Biochemist: What are we starting from?
The target is a Streptomyces protein of the carboxymuconolactone decarboxylase family: MTSSDGGGERPADTLPGYRTAQDVAGEEAVQRFVDALGPVGGHVADLVIEVVFGKLHGRPGMSHTEREIITLAVLAALGGAEEQLTMHLCISHRLGISPAKVIEVFAHTGAYAGFPRAVNAVETAKRFYGDLGMLPLEQQQH
The binder is a nanobody, numbered sequentially: EVQLVESGGGVVQPGGSLRLSCVASRIISNDYPVAWYRQTPGNQRDWLATIYPGDKTNYADSVKGRFTVSRDNAKNTVYLQMNSLRPEDTALYYCRDVMFGYWGQGTLVTVSS

Co-folded model of the target and the binder:
Amino acid sequence: MTSSDGGGERPADTLPGYRTAQDVAGEEAVQRFVDALGPVGGHVADLVIEVVFGKLHGRPGMSHTEREIITLAVLAALGGAEEQLTMHLCISHRLGISPAKVIEVFAHTGAYAGFPRAVNAVETAKRFYGDLGMLPLEQQQH
Amino acid sequence: EVQLVESGGGVVQPGGSLRLSCVASRIISNDYPVAWYRQTPGNQRDWLATIYPGDKTNYADSVKGRFTVSRDNAKNTVYLQMNSLRPEDTALYYCRDVMFGYWGQGTLVTVSS
């Protein structure tokens, strides 16, 4: 690559990790994420795409699904990140993580990070699964 | 800037039909679910139907068989076809972008003679 080709800010769709972000979260979801931050924080969107999807999700040894379970647990534990938690619930559904497993992730998180955070995460999941028409959730019983 | 705009509401007689549209201003997607809700004065919004990636659909029992949700990705539009309308279907109808939590402003449907 010669220096003459790098004259301006590169488009988001050429960023390292953009394709992985599309594979994990969906093409239009990535585009809307980029568009939503573009007016004020386009470089923040670039960092998320490059670091989370370009570097972390691209690494061997852990699947996209396993990484998404960790992300759900961390967002539940942090609290105050309901918009991001909802976005990641949508990603979890796209990846085929069952609602029952998502609820187990939040229940487990409560034991280590506090049940008020876990209950709030479950309420966010209730809204999300309600939007999908999946309530009440089927549960395993023995 | 992202907006959802519902249209197609109006006045219709019982037994009639309407088709509602939900247009997203910048984003077309098979990749995110879109839900339809309705609201009567003094009540919470009621979930009606959701269309998922791959055009899978789910419906509330109260509208199953009468309402059909579909999408046209080339037009950034999700539709709600409402048939066999009843007076109790009178409400403000909303689409909802499930992933980002956005609501449209709503379109009014009135079912009366």
């Amino acid at each position: 690559m010669t220096s003459s080709d790098g004259g301006g800010e590169r488009p988001a769709d050429t960023l390292p990790g953009y394709r992985t972000a599309q594979d994990v979260a969906g093409e239009e979801a990535v585009q809307r994420f980029v568009d939503a931050l573009g007016p004020v924080g386009g470089h923040v969107a670039d960092l998320v795409i490059e670091v989370v999807f370009g570097k972390l999700h691209g690494r061997p040894g852990m699947s996209h699904t396993e990484r998404e379970i960790i992300t759900l647990a961390v967002l539940a534990a942090l609290g105050g990140a309901e918009e991001q938690l909802t976005m990641h619930l949508c990603i979890s559904h796209r990846l085929g993580i069952s609602p029952a497993k998502v609820i187990e992730v939040f229940a487990h998180t409560g034991a280590y990070a506090g049940f008020p955070r876990a209950v709030n995460a479950v309420e966010t999941a209730k809204r999300f699964y309600g939007d999908l028409g999946m309530l009440p959730l089927e549960q395993q019983q023995h | 800037e992202v907006q959802l705009v519902e249209s197609g509401g109006g006045v219709v007689q019982p037994g009639g039909s309407l088709r509602l549209s939900c247009v997203a201003s910048r984003i077309i997607s098979n990749d995110y679910p879109v839900a339809w809700y309705r609201q009567t004065p003094g009540n919470q919004r009621d979930w009606l139907a959701t269309i998922y990636p791959g055009d899978k659909t789910n419906y509330a029992d109260s509208v199953k068989g009468r309402f059909t949700v579909s999408r046209d990705n080339a037009k950034n539009t999700v539709y709600l076809q409402m048939n066999s309308l009843r007076p109790e279907d009178t409400a403000l109808y909303y689409c909802r972008d499930v992933m980002f939590g956005y609501w449209g402003q709503g379109t009014l449907v009135t079912v009366s003679s």

Structural biologist: Every structure and outcome here is computed, with no experimental confirmation. The site is mostly helical. CDR1 lies against target G26 to E28, with salt bridges to D35 and R94. CDR2 and the framework hydrogen-bond to target D131 to G133, while CDR3 forms salt bridges with R32 and D131 and covers nonpolar residues including C90 and F128.

Biochemist: What happens with D31Y and D97F?

Structural biologist: The design ranks far worse, with no reliable placement. Binder D31 in CDR1 and D97 in CDR3 originally pair with target R94 and R32, and uncharged aromatics cannot replace those salt bridges.

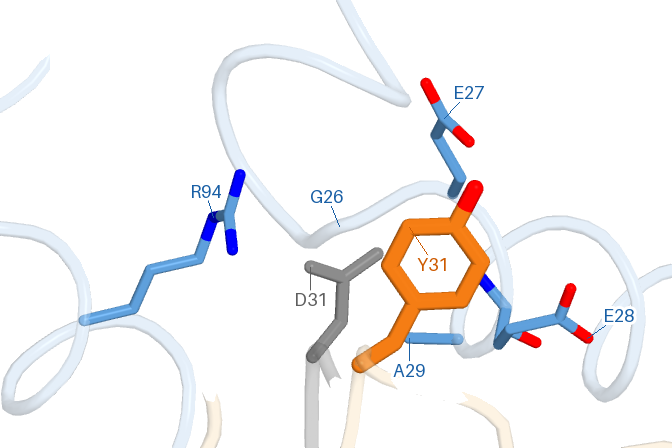
D31Y overlaid on the earlier pose near target E27, E28 and R94, with old side chains gray, new ones orange and target residues blue. Here and below, any dashes link polar atoms that lie close in one sampled model; the text follows the consensus of the predictions, so the two can differ.

Biochemist: And D31Q, T50N and R96G?

Structural biologist: The calculation strongly disfavors them and leaves the pose uncertain. They remove the charges facing target R94 and D131 and alter CDR2's T50, which hydrogen-bonds to D131's backbone. Any could be responsible.

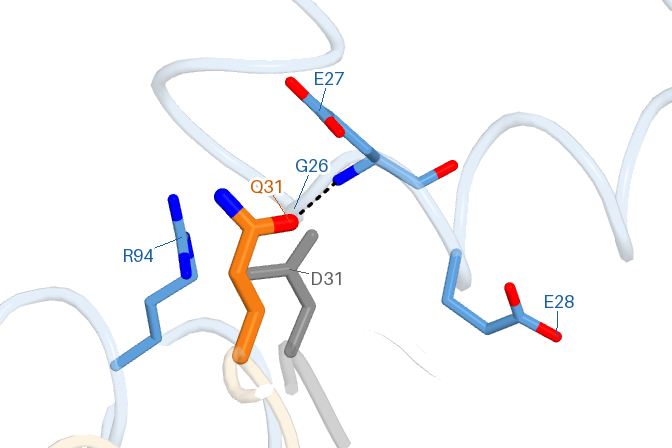
D31Q near target G26, E27, E28 and R94.

Biochemist: What about I27V, T50I and Y52F?

Structural biologist: This design underperforms badly in silico, without a dependable pose. Besides trimming a CDR1 side chain against target E28, it removes hydroxyls from two CDR2 residues that hydrogen-bond to the backbone of D131 and L132, a possible cause.

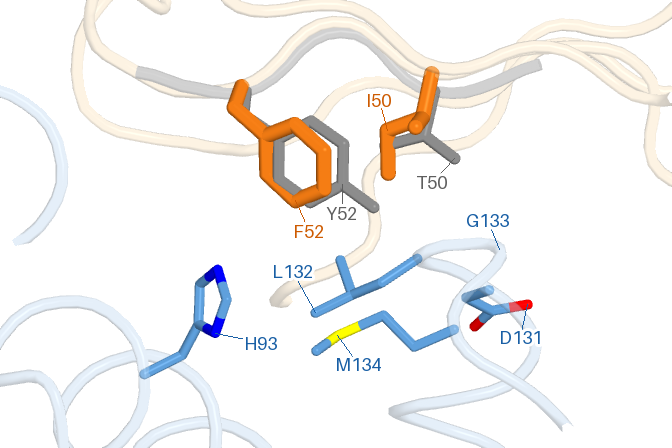
Y52F and T50I near target H93, D131 and L132.

Biochemist: How do D31H and F100W fare?

Structural biologist: They rank worse. In CDR3, W100 keeps the contact with target R32 and adds E83. Binder H31 merely rests against E28, giving up the R94 salt bridge and backbone hydrogen bonds to E27 and E28, probably the greater change.

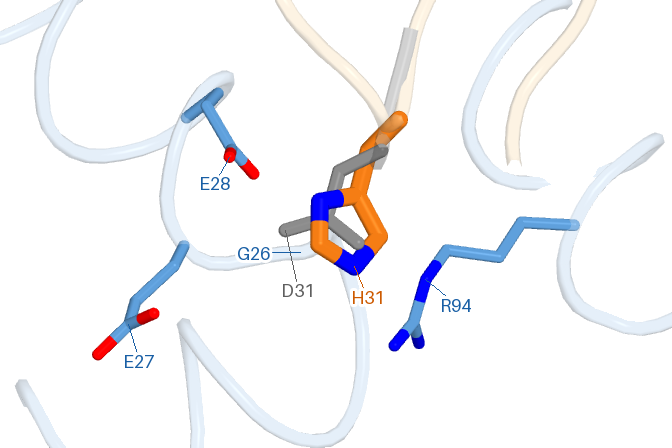
D31H near target E27, E28 and R94.

Biochemist: And I27V with Y52I?

Structural biologist: This is expected to be a stronger binder and becomes the current lead. Binder V27 still meets target E28. I52 only grazes H93 and L132, losing the tyrosine's hydrogen bond, and framework W47 also leaves L132. The contacts don't explain the gain.

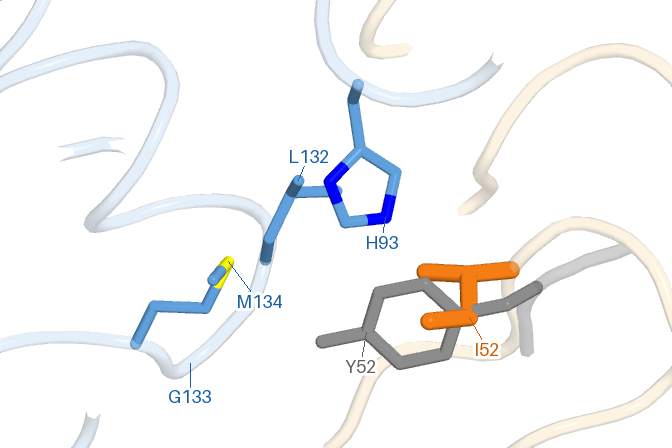
Y52I near target H93 and L132.

Biochemist: What do T50L and N58A do?

Structural biologist: They rank far below the current lead, and no trustworthy pose emerges. Neither new CDR2 side chain can hydrogen-bond to the backbone of target D131 or L132, suggesting this edge needs polar partners.

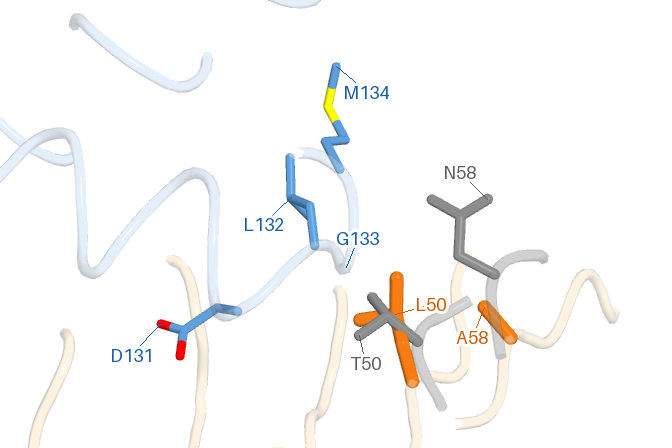
T50L and N58A near target D131, L132 and G133.

Biochemist: What about M99I and F100Y in CDR3?

Structural biologist: The calculation disfavors the pair. Binder Y100 adds target E83 to its R32 contact, but I99 keeps C90 and loses A29, perhaps lacking methionine's reach. Binder Y32 also loses a hydrogen bond to target R32.

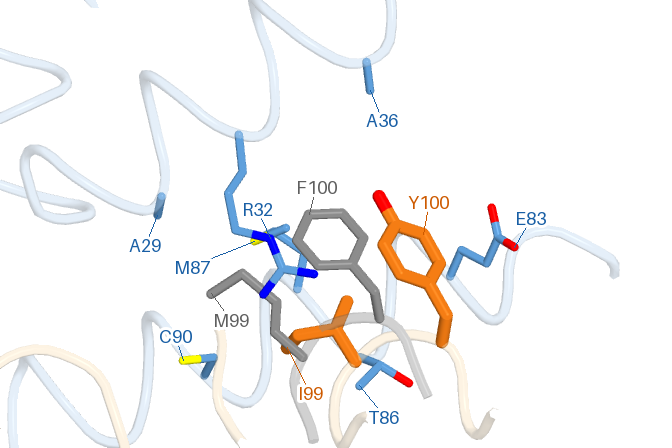
M99I and F100Y near target A29, R32, E83 and C90.

Biochemist: And S29T, P53F and F100Y?

Structural biologist: Together they outperform the current lead in silico and replace it. In CDR1, serine only brushes target E28, whereas T29 hydrogen-bonds to it and also reaches E27. In CDR2, F53 covers target C90, H93 and R94, where proline has no consistent contact. Y100 stays against R32, and binder R26 gains a salt bridge with E28. The added packing and bonding plausibly help, though no edit is isolated.

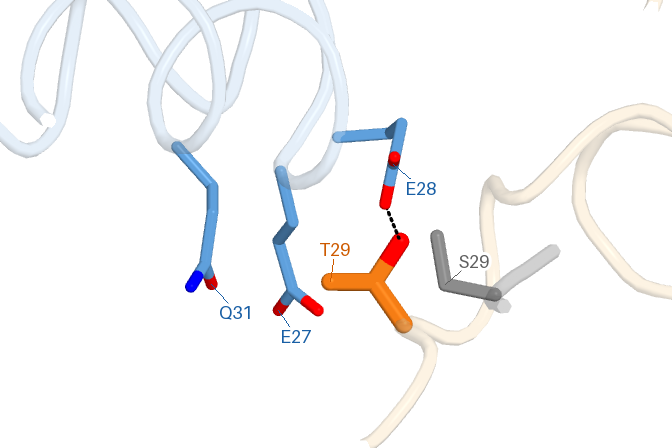
S29T near target E27, E28 and Q31.

Biochemist: How about R26N and N58W?

Structural biologist: A much weaker binder is expected, with no reliable pose. Binder R26 sits near the like charge of target R32, but removing it sacrifices the E28 salt bridge. Bulky W58 may also fit poorly where asparagine hydrogen-bonds to target L132's backbone.

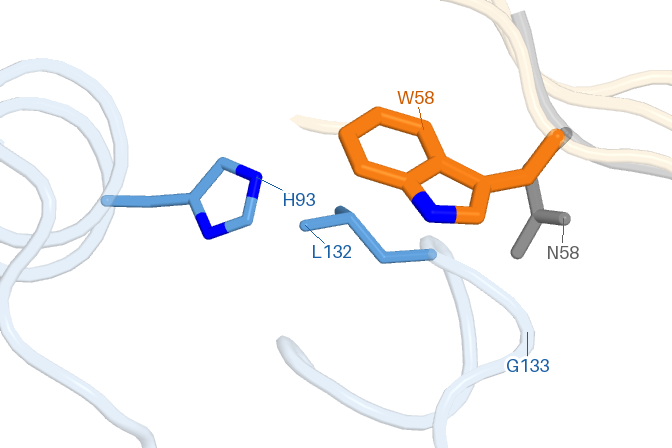
N58W near target H93, L132 and G133.

Biochemist: What of P33Q, T50L and I52T?

Structural biologist: That design ranks worse. In CDR1, Q33 trades a faint contact with target E28 for faint ones with C90 and L132, while T52 loses its light hold altogether. Binder L50 still meets L132 but cannot hydrogen-bond to D131, and F53 leaves H93. Both losses may matter.

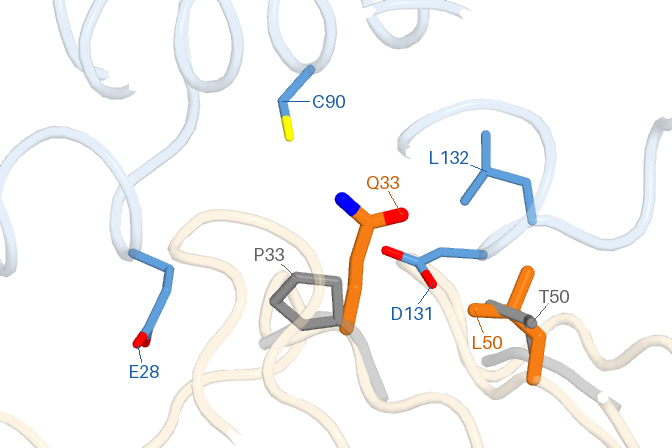
T50L and P33Q near target E28, C90, D131 and L132.

Biochemist: And T29I, D31E and Y100R?

Structural biologist: They are heavily disfavored by the calculation. The binder shifts, and R100 swaps target R32 for a salt bridge with E83. I29 loses its hold on E27 and E28, and binder R26 loses its E28 salt bridge. E31 keeps the negative charge but no longer pairs with target R94, so length may matter too.

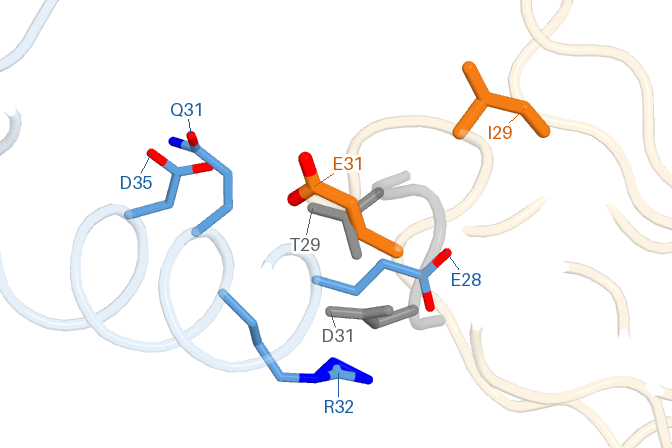
D31E and T29I near target E28, Q31 and R32, with the old binder overlaid on the new pose.

Biochemist: What happens with T50I and R96L?

Structural biologist: The design underperforms in silico. Binder I50 and L96 still touch target L132 and D131 respectively, but the hydrogen bond and salt bridge to D131 disappear, as does binder N58's bond to L132. Nonpolar contact seems a poor substitute here.

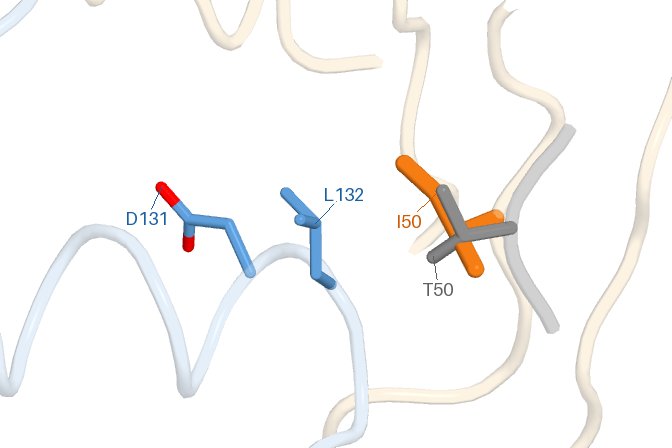
T50I near target D131 and L132.

Biochemist: And D31Q, R96K and D97T?

Structural biologist: A weaker binder is expected. K96 preserves the salt bridge to target D131, but Q31 and T97 lose those to R94 and R32. The binder shifts, with its R71 replacing R26 as E28's partner. The missing acids are the likelier cause.

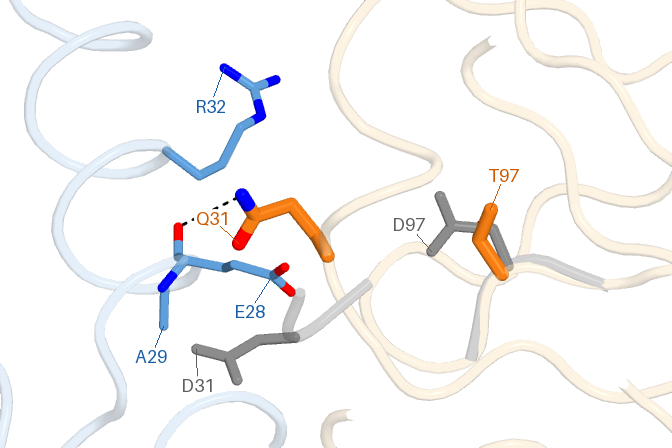
D31Q and D97T near target E28, A29 and R32, with the old binder overlaid on the new pose.

Biochemist: What about P33M and V98I?

Structural biologist: The calculation favors them, making this the current lead. Binder M33 settles against target C90, whereas proline only skims E28. In CDR3, I98 retains valine's contacts with F128 and D131. Binder T29 gains a backbone hydrogen bond to E28, although M99 loses some contacts. The larger nonpolar side chains may fill the interface better.

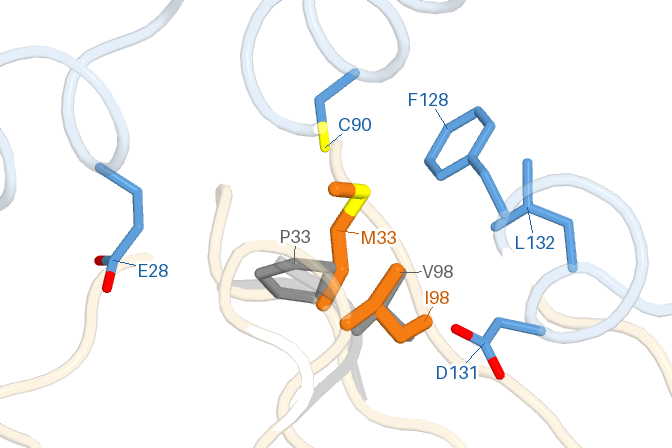
V98I and P33M near target C90, F128 and D131.

Biochemist: How do I52L and F53I fare?

Structural biologist: They rank about level, so the current lead stays. Binder L52 sits more firmly against target L132, while I53 keeps the contacts with H93 and R94. Binder I98 gains L132 as W47 loses it, so gains and losses may cancel.

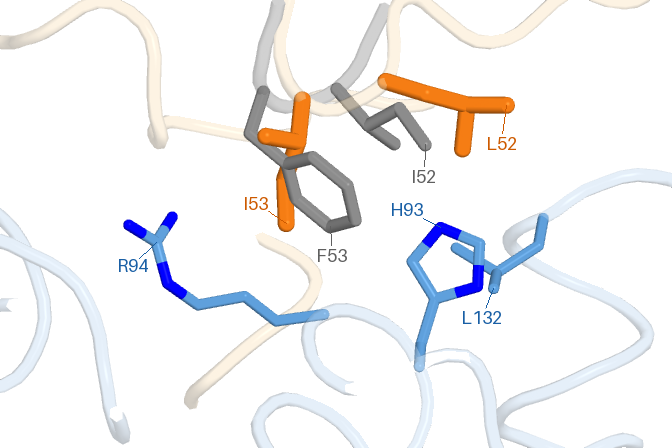
F53I and I52L near target H93, R94 and L132.

Biochemist: Which design is best overall?

Structural biologist: The one carrying I27V, S29T, P33M, Y52I, P53F, V98I and F100Y. It ranks far better than the start, with a confidently predicted interface: EVQLVESGGGVVQPGGSLRLSCVASRVITNDYMVAWYRQTPGNQRDWLATIIFGDKTNYADSVKGRFTVSRDNAKNTVYLQMNSLRPEDTALYYCRDIMYGYWGQGTLVTVSS

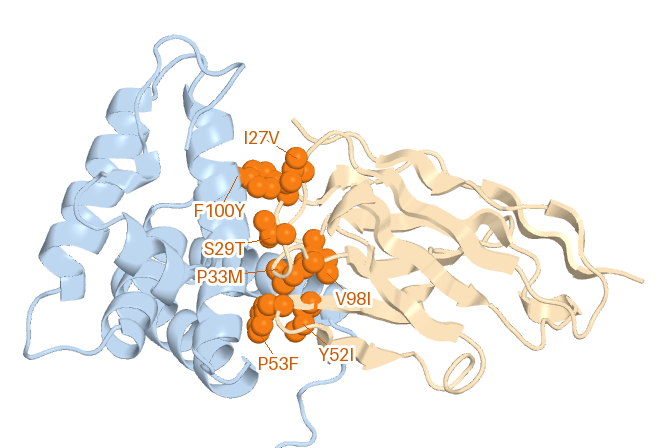
The final complex, with the target pale blue, the binder pale orange and side chains differing from the start as orange spheres.

Biochemist: So what does this target want?

Structural biologist: The predictions favor complementary charges: binder D31 and D97 against target R94 and R32, and binder R96 and R26 against D131 and E28. They also favor hydrogen-bonding side chains, with binder T29 at target E28, and Y37, W47, T50 and N58 along D131 to G133.

For packing, they favor methionines at binder 33 and 99 against target C90, isoleucine at 98 against F128, tyrosine at 100 against R32, and nonpolar residues at 52 and 53, with 53 covering H93 and R94.

Edits always come in groups, so individual roles remain inferences. Still, every design replacing binder D31, T50, N58, R96 or D97 ranks worse, so the predictions favor leaving those alone and avoiding nonpolar substitutes for salt bridges or hydrogen bonds to the target backbone.